# Designing an antibody Fv against a Cryosericum RelE/ParE toxin

Target, a type II toxin-antitoxin system RelE/ParE family toxin from Cryosericum: MRVLVKDSVYKDLLGLEKDRKRQGVLLDAAIQGISEQHSGAIKKLKGGLKNYYRLELGNIRVIYYRRGDEAIIVRIGNRKDVYR

Starting Fv (heavy chain H: and light chain L:, each numbered sequentially; unprefixed residues are the target's): VH: QVQLTESGPGLVAPSQSLSITCTVSGFSLSDYVGHWVRQPPGKGLEWLVVILAMGRTYYNSALKSRLSISKDNSKSQVFLKMNSLQTDDTAMYYCARGFTLGYWGQGTTLTVSS VL: DIELTQSPATLSVTPGDSVSLSCRASQSRFIAIHWYQQKSHESPRLLIKYDDTRHSGIPSRFSGSGSGTDFTLSINSVETEDFGMYFCQQSDLFLFTFGGGTKLEIK

Modelled complex:
Amino acid sequence: MRVLVKDSVYKDLLGLEKDRKRQGVLLDAAIQGISEQHSGAIKKLKGGLKNYYRLELGNIRVIYYRRGDEAIIVRIGNRKDVYR
Amino acid sequence: QVQLTESGPGLVAPSQSLSITCTVSGFSLSDYVGHWVRQPPGKGLEWLVVILAMGRTYYNSALKSRLSISKDNSKSQVFLKMNSLQTDDTAMYYCARGFTLGYWGQGTTLTVSS
Amino acid sequence: DIELTQSPATLSVTPGDSVSLSCRASQSRFIAIHWYQQKSHESPRLLIKYDDTRHSGIPSRFSGSGSGTDFTLSINSVETEDFGMYFCQQSDLFLFTFGGGTKLEIK
């Protein structure tokens, strides 16, 4: 599965992690976790949000949209903030 | 069917370099991470390094100065190099696939001895 | 760096006993704990991922639990095929650490 990242996610990373190296590591983990479709860490968002999914990385949440064989990361944040 | 198979030199002298290959089948290295993990005889598992599907790498910090990982997606191969071998590098070397290390090779033994 | 301490080092039991294996992390900064079984002369086998989720094909007698720094692998009614080494492993993104292992052996 090909993973794309919206530009807004880079601003999310700045608010989430101050260390630039860890920002990159966190983004890599989000991309790789989605690409491998980790069953224990991925949940489908309910309600009218069809094709939206959440990857759980400890307290970190990654929101992405599926479109065919592509996934588009739209948000990343801690579990309290990712939906704002 | 997912398979991983390690191959290496078996016996190496101290101060030399290790080069081992993991050959994979049943999946694409463009989709999954690959790991190297070692196990000295009678001891536990030590994670060494990972290469991501897109090619970025992360290393065990204690060993980073001696390790190098690379891959060739078209040949379905992952490569480990380790420099400056010592006798305590004697171990079984495994490759594994996936963020959760769900698939493992059978391992290849490296003995470092004069 | 996060250290994982497994206890006990060796656990001797009779088939049919129920057992718990402990994994303690030096810090709580990591994504999850995963558990692996390794039988003699075999490669490790993933049992439990993300603290409490059984990997595909793993029997229901294996279960994982815990939070924070204290994690447990439970085996209800140990079978003869279960004897071997058990390792916990943490993932802090792409930094991985294995515990020292617990040997489960026949009494």
């Amino acid at each position: 599965m090909r993973v794309l990242v919206k530009d807004s996610v880079y601003k999310d990373l700045l608010g989430l992690e101050k260390d630039r190296k860890r920002q990159g590591v966190l983004l890599d983990a989000a991309i790789q976790g989605i690409s491998e479709q980790h069953s224990g860490a991925i949940k489908k968002l309910k309600g009218g949000l069809k094709n939206y999914y959440r990857l759980e990385l400890g307290n970190i949440r990654v929101i992405y949209y599926r479109r065919g064989d592509e996934a588009i990361i739209v948000r990343i944040g801690n579990r309290k903030d990712v939906y704002r | 069917q997912v398979q991983l198979t390690e191959s290496g030199p078996g016996l190496v002298a101290p101060s030399q370099s290790l080069s081992i290959t993991c050959t994979v089948s049943g999946f694409s290295l463009s989709d999954y991470v690959g790991h190297w993990v070692r196990q000295p005889p009678g001891k536990g598992l030590e994670w060494l390094v990972v290469i991501l599907a897109m090619g970025r790498t992360y290393y065990n910090s204690a060993l980073k100065s001696r390790l190098s990982i690379s891959k060739d997606n078209s040949k379905s191969q992952v490569f480990l190099k380790m420099n400056s071998l010592q006798t305590d590098d004697t171990a079984m070397y495994y490759c594994a696939r996936g963020f959760t290390l769900g698939y493992w090779g059978q391992g290849t033994t490296l003995t470092v001895s004069s | 760096d996060i250290e994982l301490t497994q206890s006990p080092a060796t656990l001797s039991v009779t088939p049919g006993d129920s057992v718990s294996l402990s994994c303690r992390a030096s810090q709580s900064r990591f994504i999850a704990i995963h558990w692996y079984q390794q039988k003699s002369h075999e490669s490790p086998r993933l049992l439990i991922k993300y603290d409490d989720t059984r990997h595909s094909g793993i029997p229901s007698r294996f279960s994982g639990s815990g939070s924070g720094t204290d994690f447990t692998l439970s085996i209800n009614s140990v079978e003869t095929e279960d004897f071997g080494m058990y390792f916990c492993q943490q993932s802090d993104l792409f930094l991985f650490t294995f515990g020292g292992g617990t040997k489960l052996e026949i009494k």

Every structure and outcome here is a computed prediction, untested by experiment.

## 1. H:V33A/L:A32M

Modelling H:V33A/L:A32M suggests better binding, and this mutant becomes the current lead. In CDR-H1, alanine gives up valine's contact with Q32 but keeps the backbone hydrogen bond to E36. In CDR-L1, methionine reaches L57 and G58, where alanine had no steady partner. Nearby contacts reshuffle, with L:R29 gaining a salt bridge to E17. Added hydrophobic contact may help, though neither substitution is tested alone.

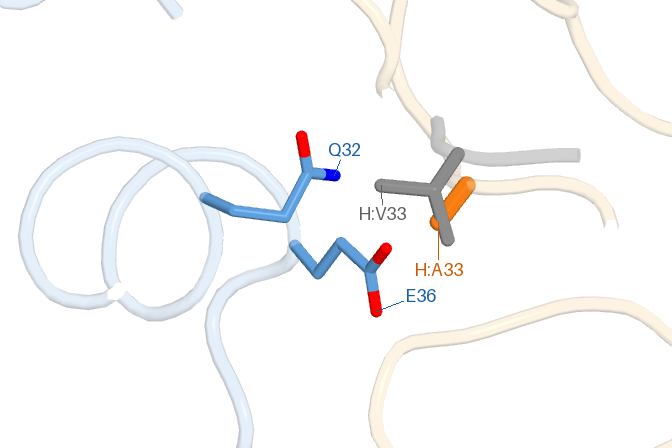
H:V33A beside Q32 and E36, with the old side chain gray, the new one orange and target residues blue. Here and below, any dashes link polar atoms that lie close in one sampled model; a bond that most other predictions lack is treated as absent in the text.

## 2. L:I31S/L:D92S

L:I31S/L:D92S is likely an improvement and is carried forward. Position L:31 only grazes G58 as either residue, while serine at L:92 in CDR-L3 forfeits a salt bridge to R22. The contacts do not explain the gain.

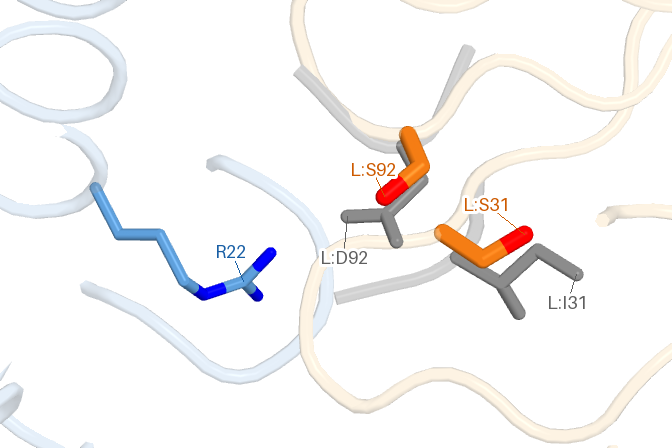
L:I31S/L:D92S near R22.

## 3. H:A53I/L:L93G

Following H:A53I/L:L93G, the Fv is predicted to bind much more weakly. It cannot be placed reliably on the target. In the current lead, the H:A53 backbone in CDR-H2 hydrogen-bonds to Q32, and L:L93 in CDR-L3 rests against V25 and L26. Isoleucine may crowd the first site, and glycine removes the hydrophobic side chain from the second.

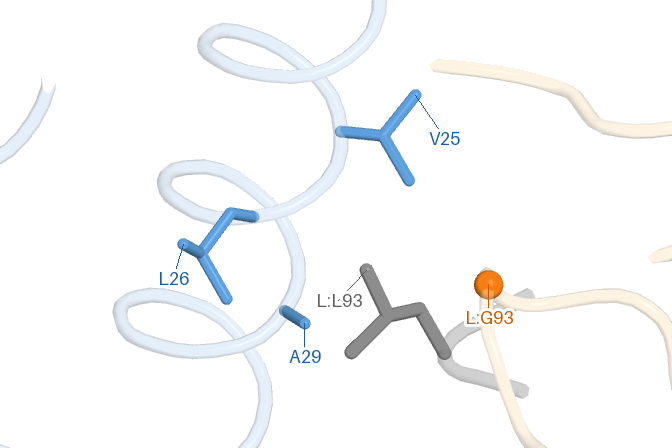
L:L93G overlaid on the earlier pose, with V25, L26 and A29.

## 4. H:A33L/H:A53H/H:Y58H

H:A33L/H:A53H/H:Y58H likely makes a far looser binder than the current lead. No dependable complex emerges. Both alanines lie against the target helix at Q32, where larger residues may not fit. Histidine also shortens H:Y58, the CDR-H2 tyrosine that covers V25 and D28 and hydrogen-bonds to the latter.

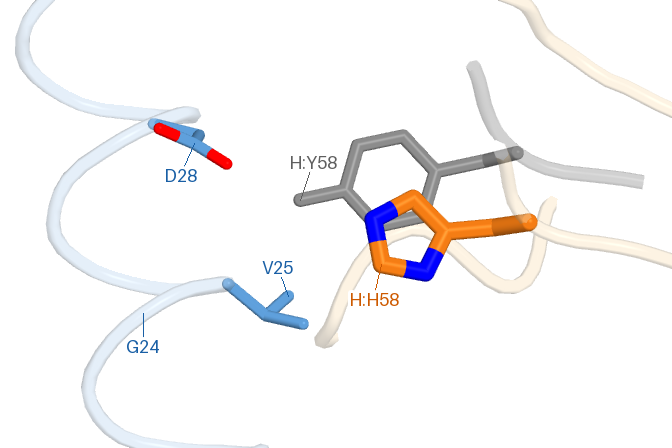
H:Y58H with G24, V25 and D28.

## 5. L:F30Y/L:L93R

Introducing L:F30Y/L:L93R is predicted to impair binding severely. The mutant's placement is uncertain. L:F30 in CDR-L1 normally meets L26 and I60, next to L:L93 on V25 and L26. Bringing a hydroxyl and a charge to this nonpolar patch could be costly.

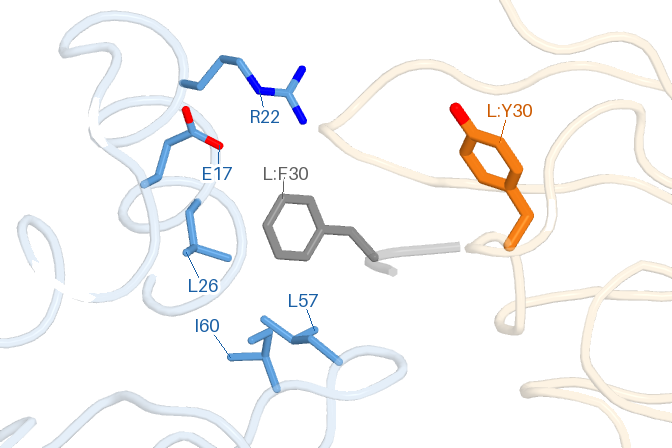
L:F30Y overlaid on the earlier pose, with R22, L26, L57 and I60.

## 6. H:S30G/H:Y58R

The prediction for H:S30G/H:Y58R points to much poorer binding. No convincing arrangement is found. H:S30 in CDR-H1 has no steady target contact, so suspicion falls on H:Y58R. Arginine could in principle pair with D28, but may be a poor replacement for a ring lying over V25.

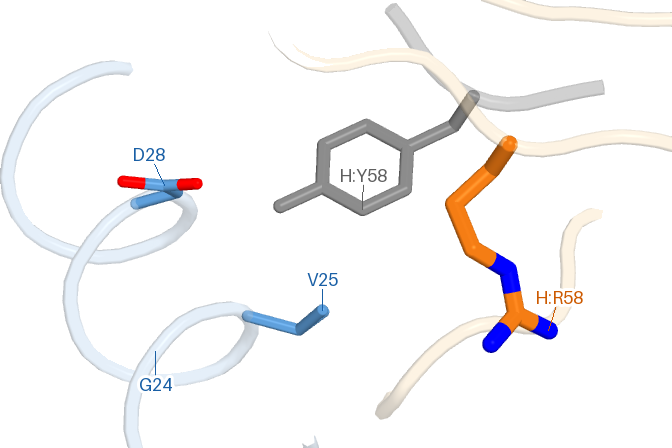
H:Y58R with G24, V25 and D28.

## 7. H:Y32R/L:F30V/L:Y50F

H:Y32R/L:F30V/L:Y50F is likely a major setback. Arginine in CDR-H1 touches E36 as tyrosine did, without forming a salt bridge. Valine keeps I60 but loses L26. In CDR-L2, phenylalanine retains A41 while losing G40 and H38, including the hydrogen bond that needs tyrosine's hydroxyl. L:R29 also releases the L16 backbone, so the damage may be cumulative.

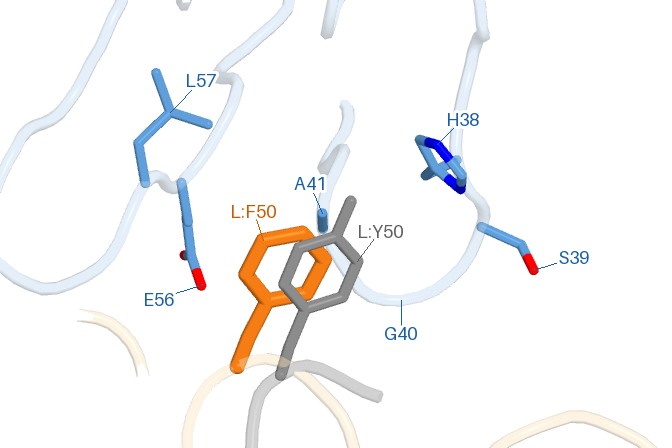
L:Y50F with H38, G40 and A41.

## 8. H:F99Y/L:F30L

With H:F99Y/L:F30L, modelled binding is much weaker. The complex is too uncertain to read. H:F99 in CDR-H3 had leaned on H38 and bonded to E36 through its backbone, while L:F30 covered L26 and I60. Both substitutions look conservative, yet either the extra hydroxyl or the lost ring could spoil the fit.

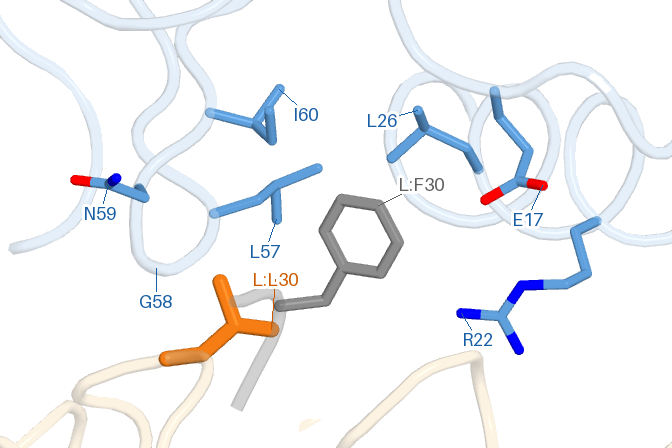
L:F30L overlaid on the earlier pose, with L26, L57 and I60.

## 9. H:Y58V/L:K49D

H:Y58V/L:K49D likely leaves the Fv far looser than the current lead. Valine, apparently too short, loses tyrosine's hold on V25 and D28. At framework position L:49, aspartate trades lysine's hydrogen bond to S39 for one to H38, which seems inadequate compensation.

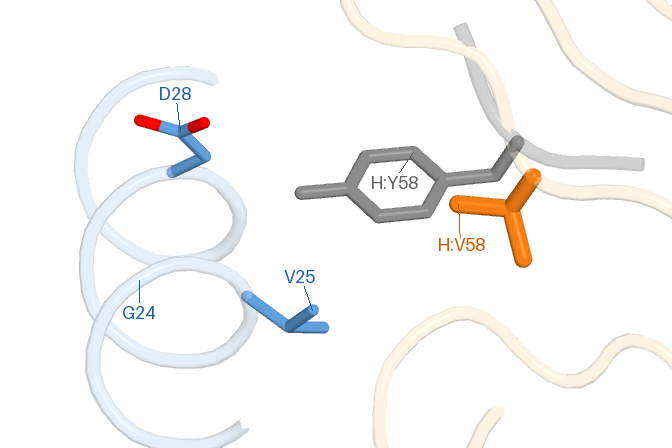
H:Y58V with G24, V25 and D28.

## 10. H:L52F/H:A53G

In this Fv, H:L52F/H:A53G is expected to impair binding sharply. No trustworthy binding mode results. H:L52 ordinarily nestles against D28 and Q32, beside the backbone hydrogen bond from H:A53. Phenylalanine may be too bulky, or glycine may loosen CDR-H2.

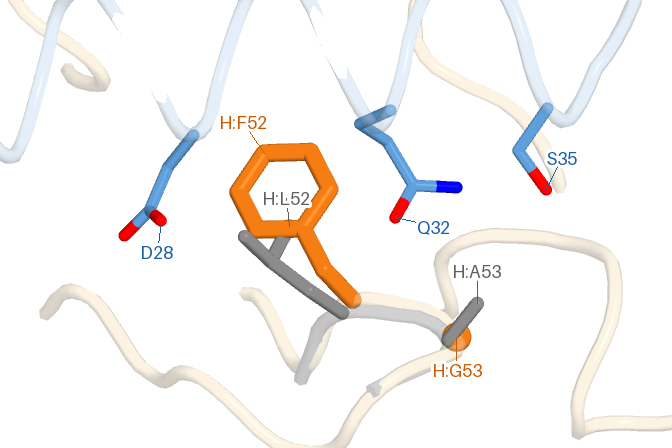
H:L52F/H:A53G overlaid on the earlier pose, with D28, Q32 and S35.

## 11. H:Y58D/H:F99N

Modelling H:Y58D/H:F99N suggests far poorer binding. The Fv has no well-defined position on the target. Small polar residues replace the rings that met V25, D28 and H38, and the new aspartate would probably be repelled by D28.

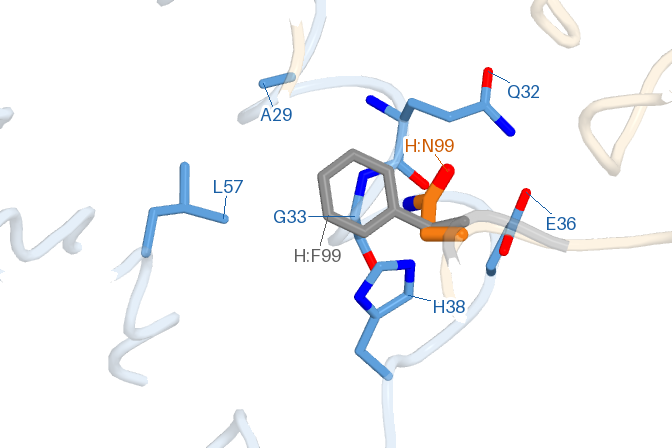
H:F99N overlaid on the earlier pose, with Q32, E36 and H38.

## 12. H:R56H/L:K49R/L:L93R

H:R56H/L:K49R/L:L93R is likely a large step backward. The new contacts cannot be assigned reliably. Mostly neutral histidine is unlikely to sustain the salt bridge from H:R56 in CDR-H2 to D28. The arginines might disturb the L:K49 bond to S39 and the L:L93 contact with V25 and L26.

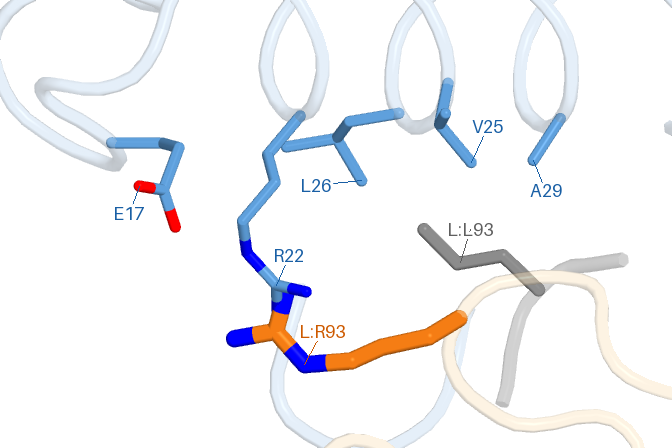
L:L93R overlaid on the earlier pose, with R22, V25 and L26.

## 13. H:Y32R/H:Y58H/H:F99G

After H:Y32R/H:Y58H/H:F99G, the Fv is predicted to bind much more weakly. Arginine still touches E36, and histidine preserves both the V25 contact and the hydrogen bond to D28. Glycine, however, only brushes Q32, E36 and H38, without the former backbone bond, while H:L52 and H:A53 let go of Q32. Emptying H:99 is a plausible cause, though not an isolated one.

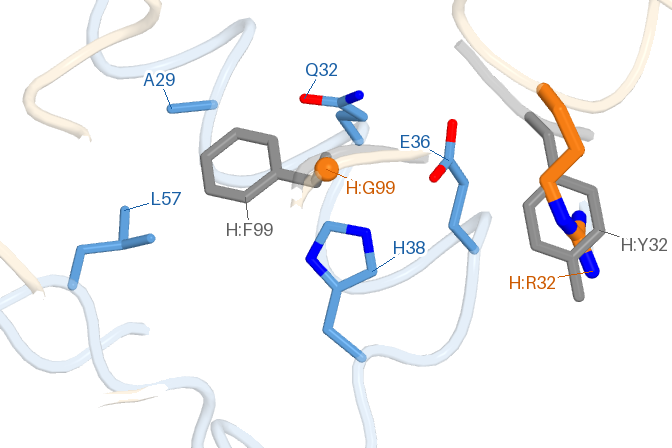
H:F99G/H:Y32R with Q32, E36 and H38.

## 14. L:F30M/L:S31E

L:F30M/L:S31E likely gives a looser binder than the current lead. Methionine, like valine earlier, keeps I60 but loses L26, and L:R29 again releases the L16 backbone. Glutamate hardly engages G58, much like serine. The repeated pattern suggests that the phenylalanine helps seat CDR-L1.

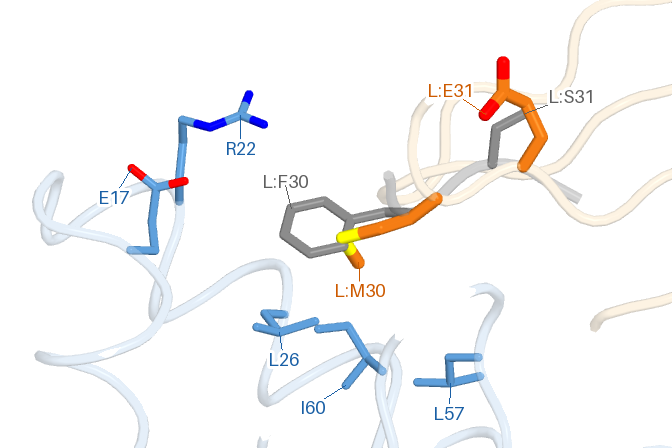
L:F30M/L:S31E with L26, L57 and I60.

## 15. L:R29E/L:T53K

Introducing L:R29E/L:T53K has essentially no predicted effect on binding, so the current lead stays. Arginine in CDR-L1 had paired with E17 and hydrogen-bonded to the backbones of L16 and N59. Glutamate pairs with R22 instead, but sits near the like-charged E17. With both charges on offer, the exchange may roughly balance. In CDR-L2, lysine keeps little of threonine's contact with G40.

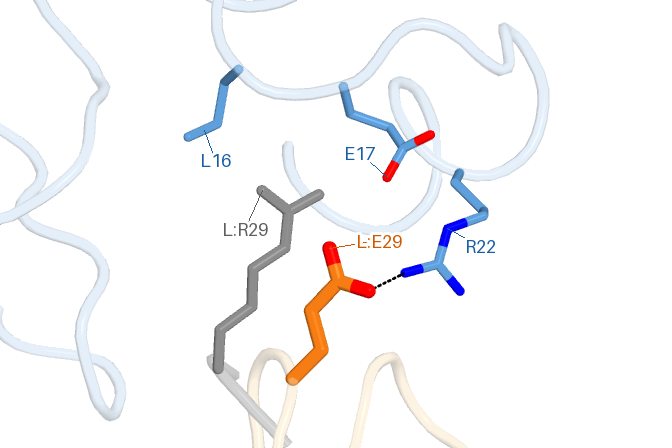
L:R29E with L16, E17 and R22.

## 16. H:F99W/H:G102D/L:F94Y

The prediction for H:F99W/H:G102D/L:F94Y indicates better binding, making it the current lead. Tryptophan keeps the backbone bond to E36 and trades H38 for D28, A29 and Q32. In CDR-L3, tyrosine meets R22, whereas phenylalanine lay against V25, D28 and A29. The indole thus appears to take over part of the vacated helix face, so the two may cooperate. H:102 in CDR-H3 makes no steady contact either way. Elsewhere, H:Y32 gains a hydrogen bond to the E36 backbone, L:Y50 reaches L57, and L:F30 exchanges L26 for L16.

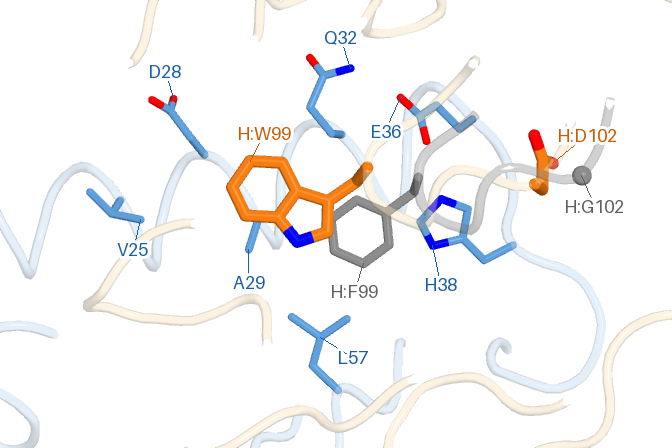
H:F99W/H:G102D with D28, A29, Q32, E36 and H38.

## 17. H:W99F/L:L93G

H:W99F/L:L93G is likely a serious setback. Phenylalanine retains A29, Q32 and the E36 bond but misses D28. Glycine merely skims R22 and V25, where leucine had engaged E17, R22 and L26. A few contacts gained nearby apparently cannot compensate. Since phenylalanine served in earlier leads, the missing leucine is the stronger suspect.

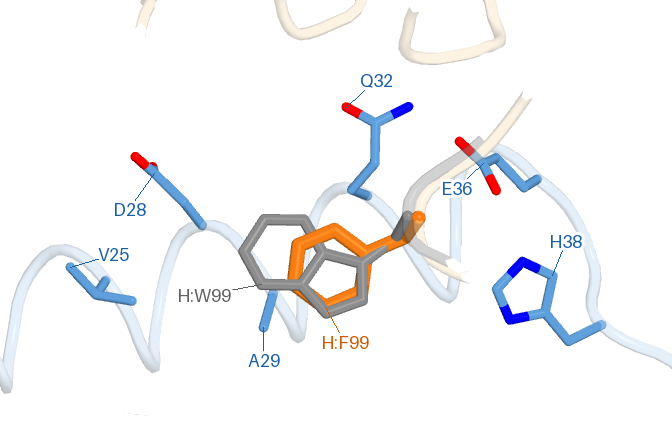
H:W99F with D28, A29, Q32 and E36.

## What this target favors

The best design is mutant 16, predicted to bind far better than the starting Fv through a confidently modelled interface. It carries H:V33A/H:F99W/H:G102D and L:I31S/L:A32M/L:D92S/L:F94Y.

Final sequence: VH: QVQLTESGPGLVAPSQSLSITCTVSGFSLSDYAGHWVRQPPGKGLEWLVVILAMGRTYYNSALKSRLSISKDNSKSQVFLKMNSLQTDDTAMYYCARGWTLDYWGQGTTLTVSS VL: DIELTQSPATLSVTPGDSVSLSCRASQSRFSMIHWYQQKSHESPRLLIKYDDTRHSGIPSRFSGSGSGTDFTLSINSVETEDFGMYFCQQSSLYLFTFGGGTKLEIK

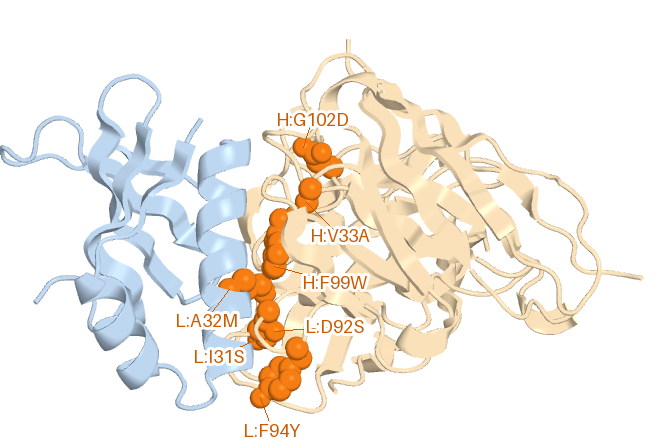
The final complex, with the target pale blue, the Fv pale orange and side chains that differ from the start as orange spheres.

Every mutant combines substitutions, so preferences at single positions are inferences. Along the target helix from V25 to E36, the predictions favor tryptophan at H:99, tyrosines at H:32 and H:58, leucine at H:52 and arginine at H:56 to pair with D28. Small alanines suit H:33 and H:53, whose backbones bond to E36 and Q32.

On the light chain, they favor hydrophobic side chains: L:F30 against L16 and I60, L:M32 against L57, and L:L93 against L26. L:Y94 meets R22, while L:K49 and L:Y50 supply hydrogen bonds to the H38–A41 loop. Either charge appears tolerable at L:29, and the L:92 salt bridge seems dispensable.

The predictions argue against enlarging H:33, H:52 or H:53, shrinking H:99, replacing H:Y58 or L:F30, and putting glycine or arginine at L:93.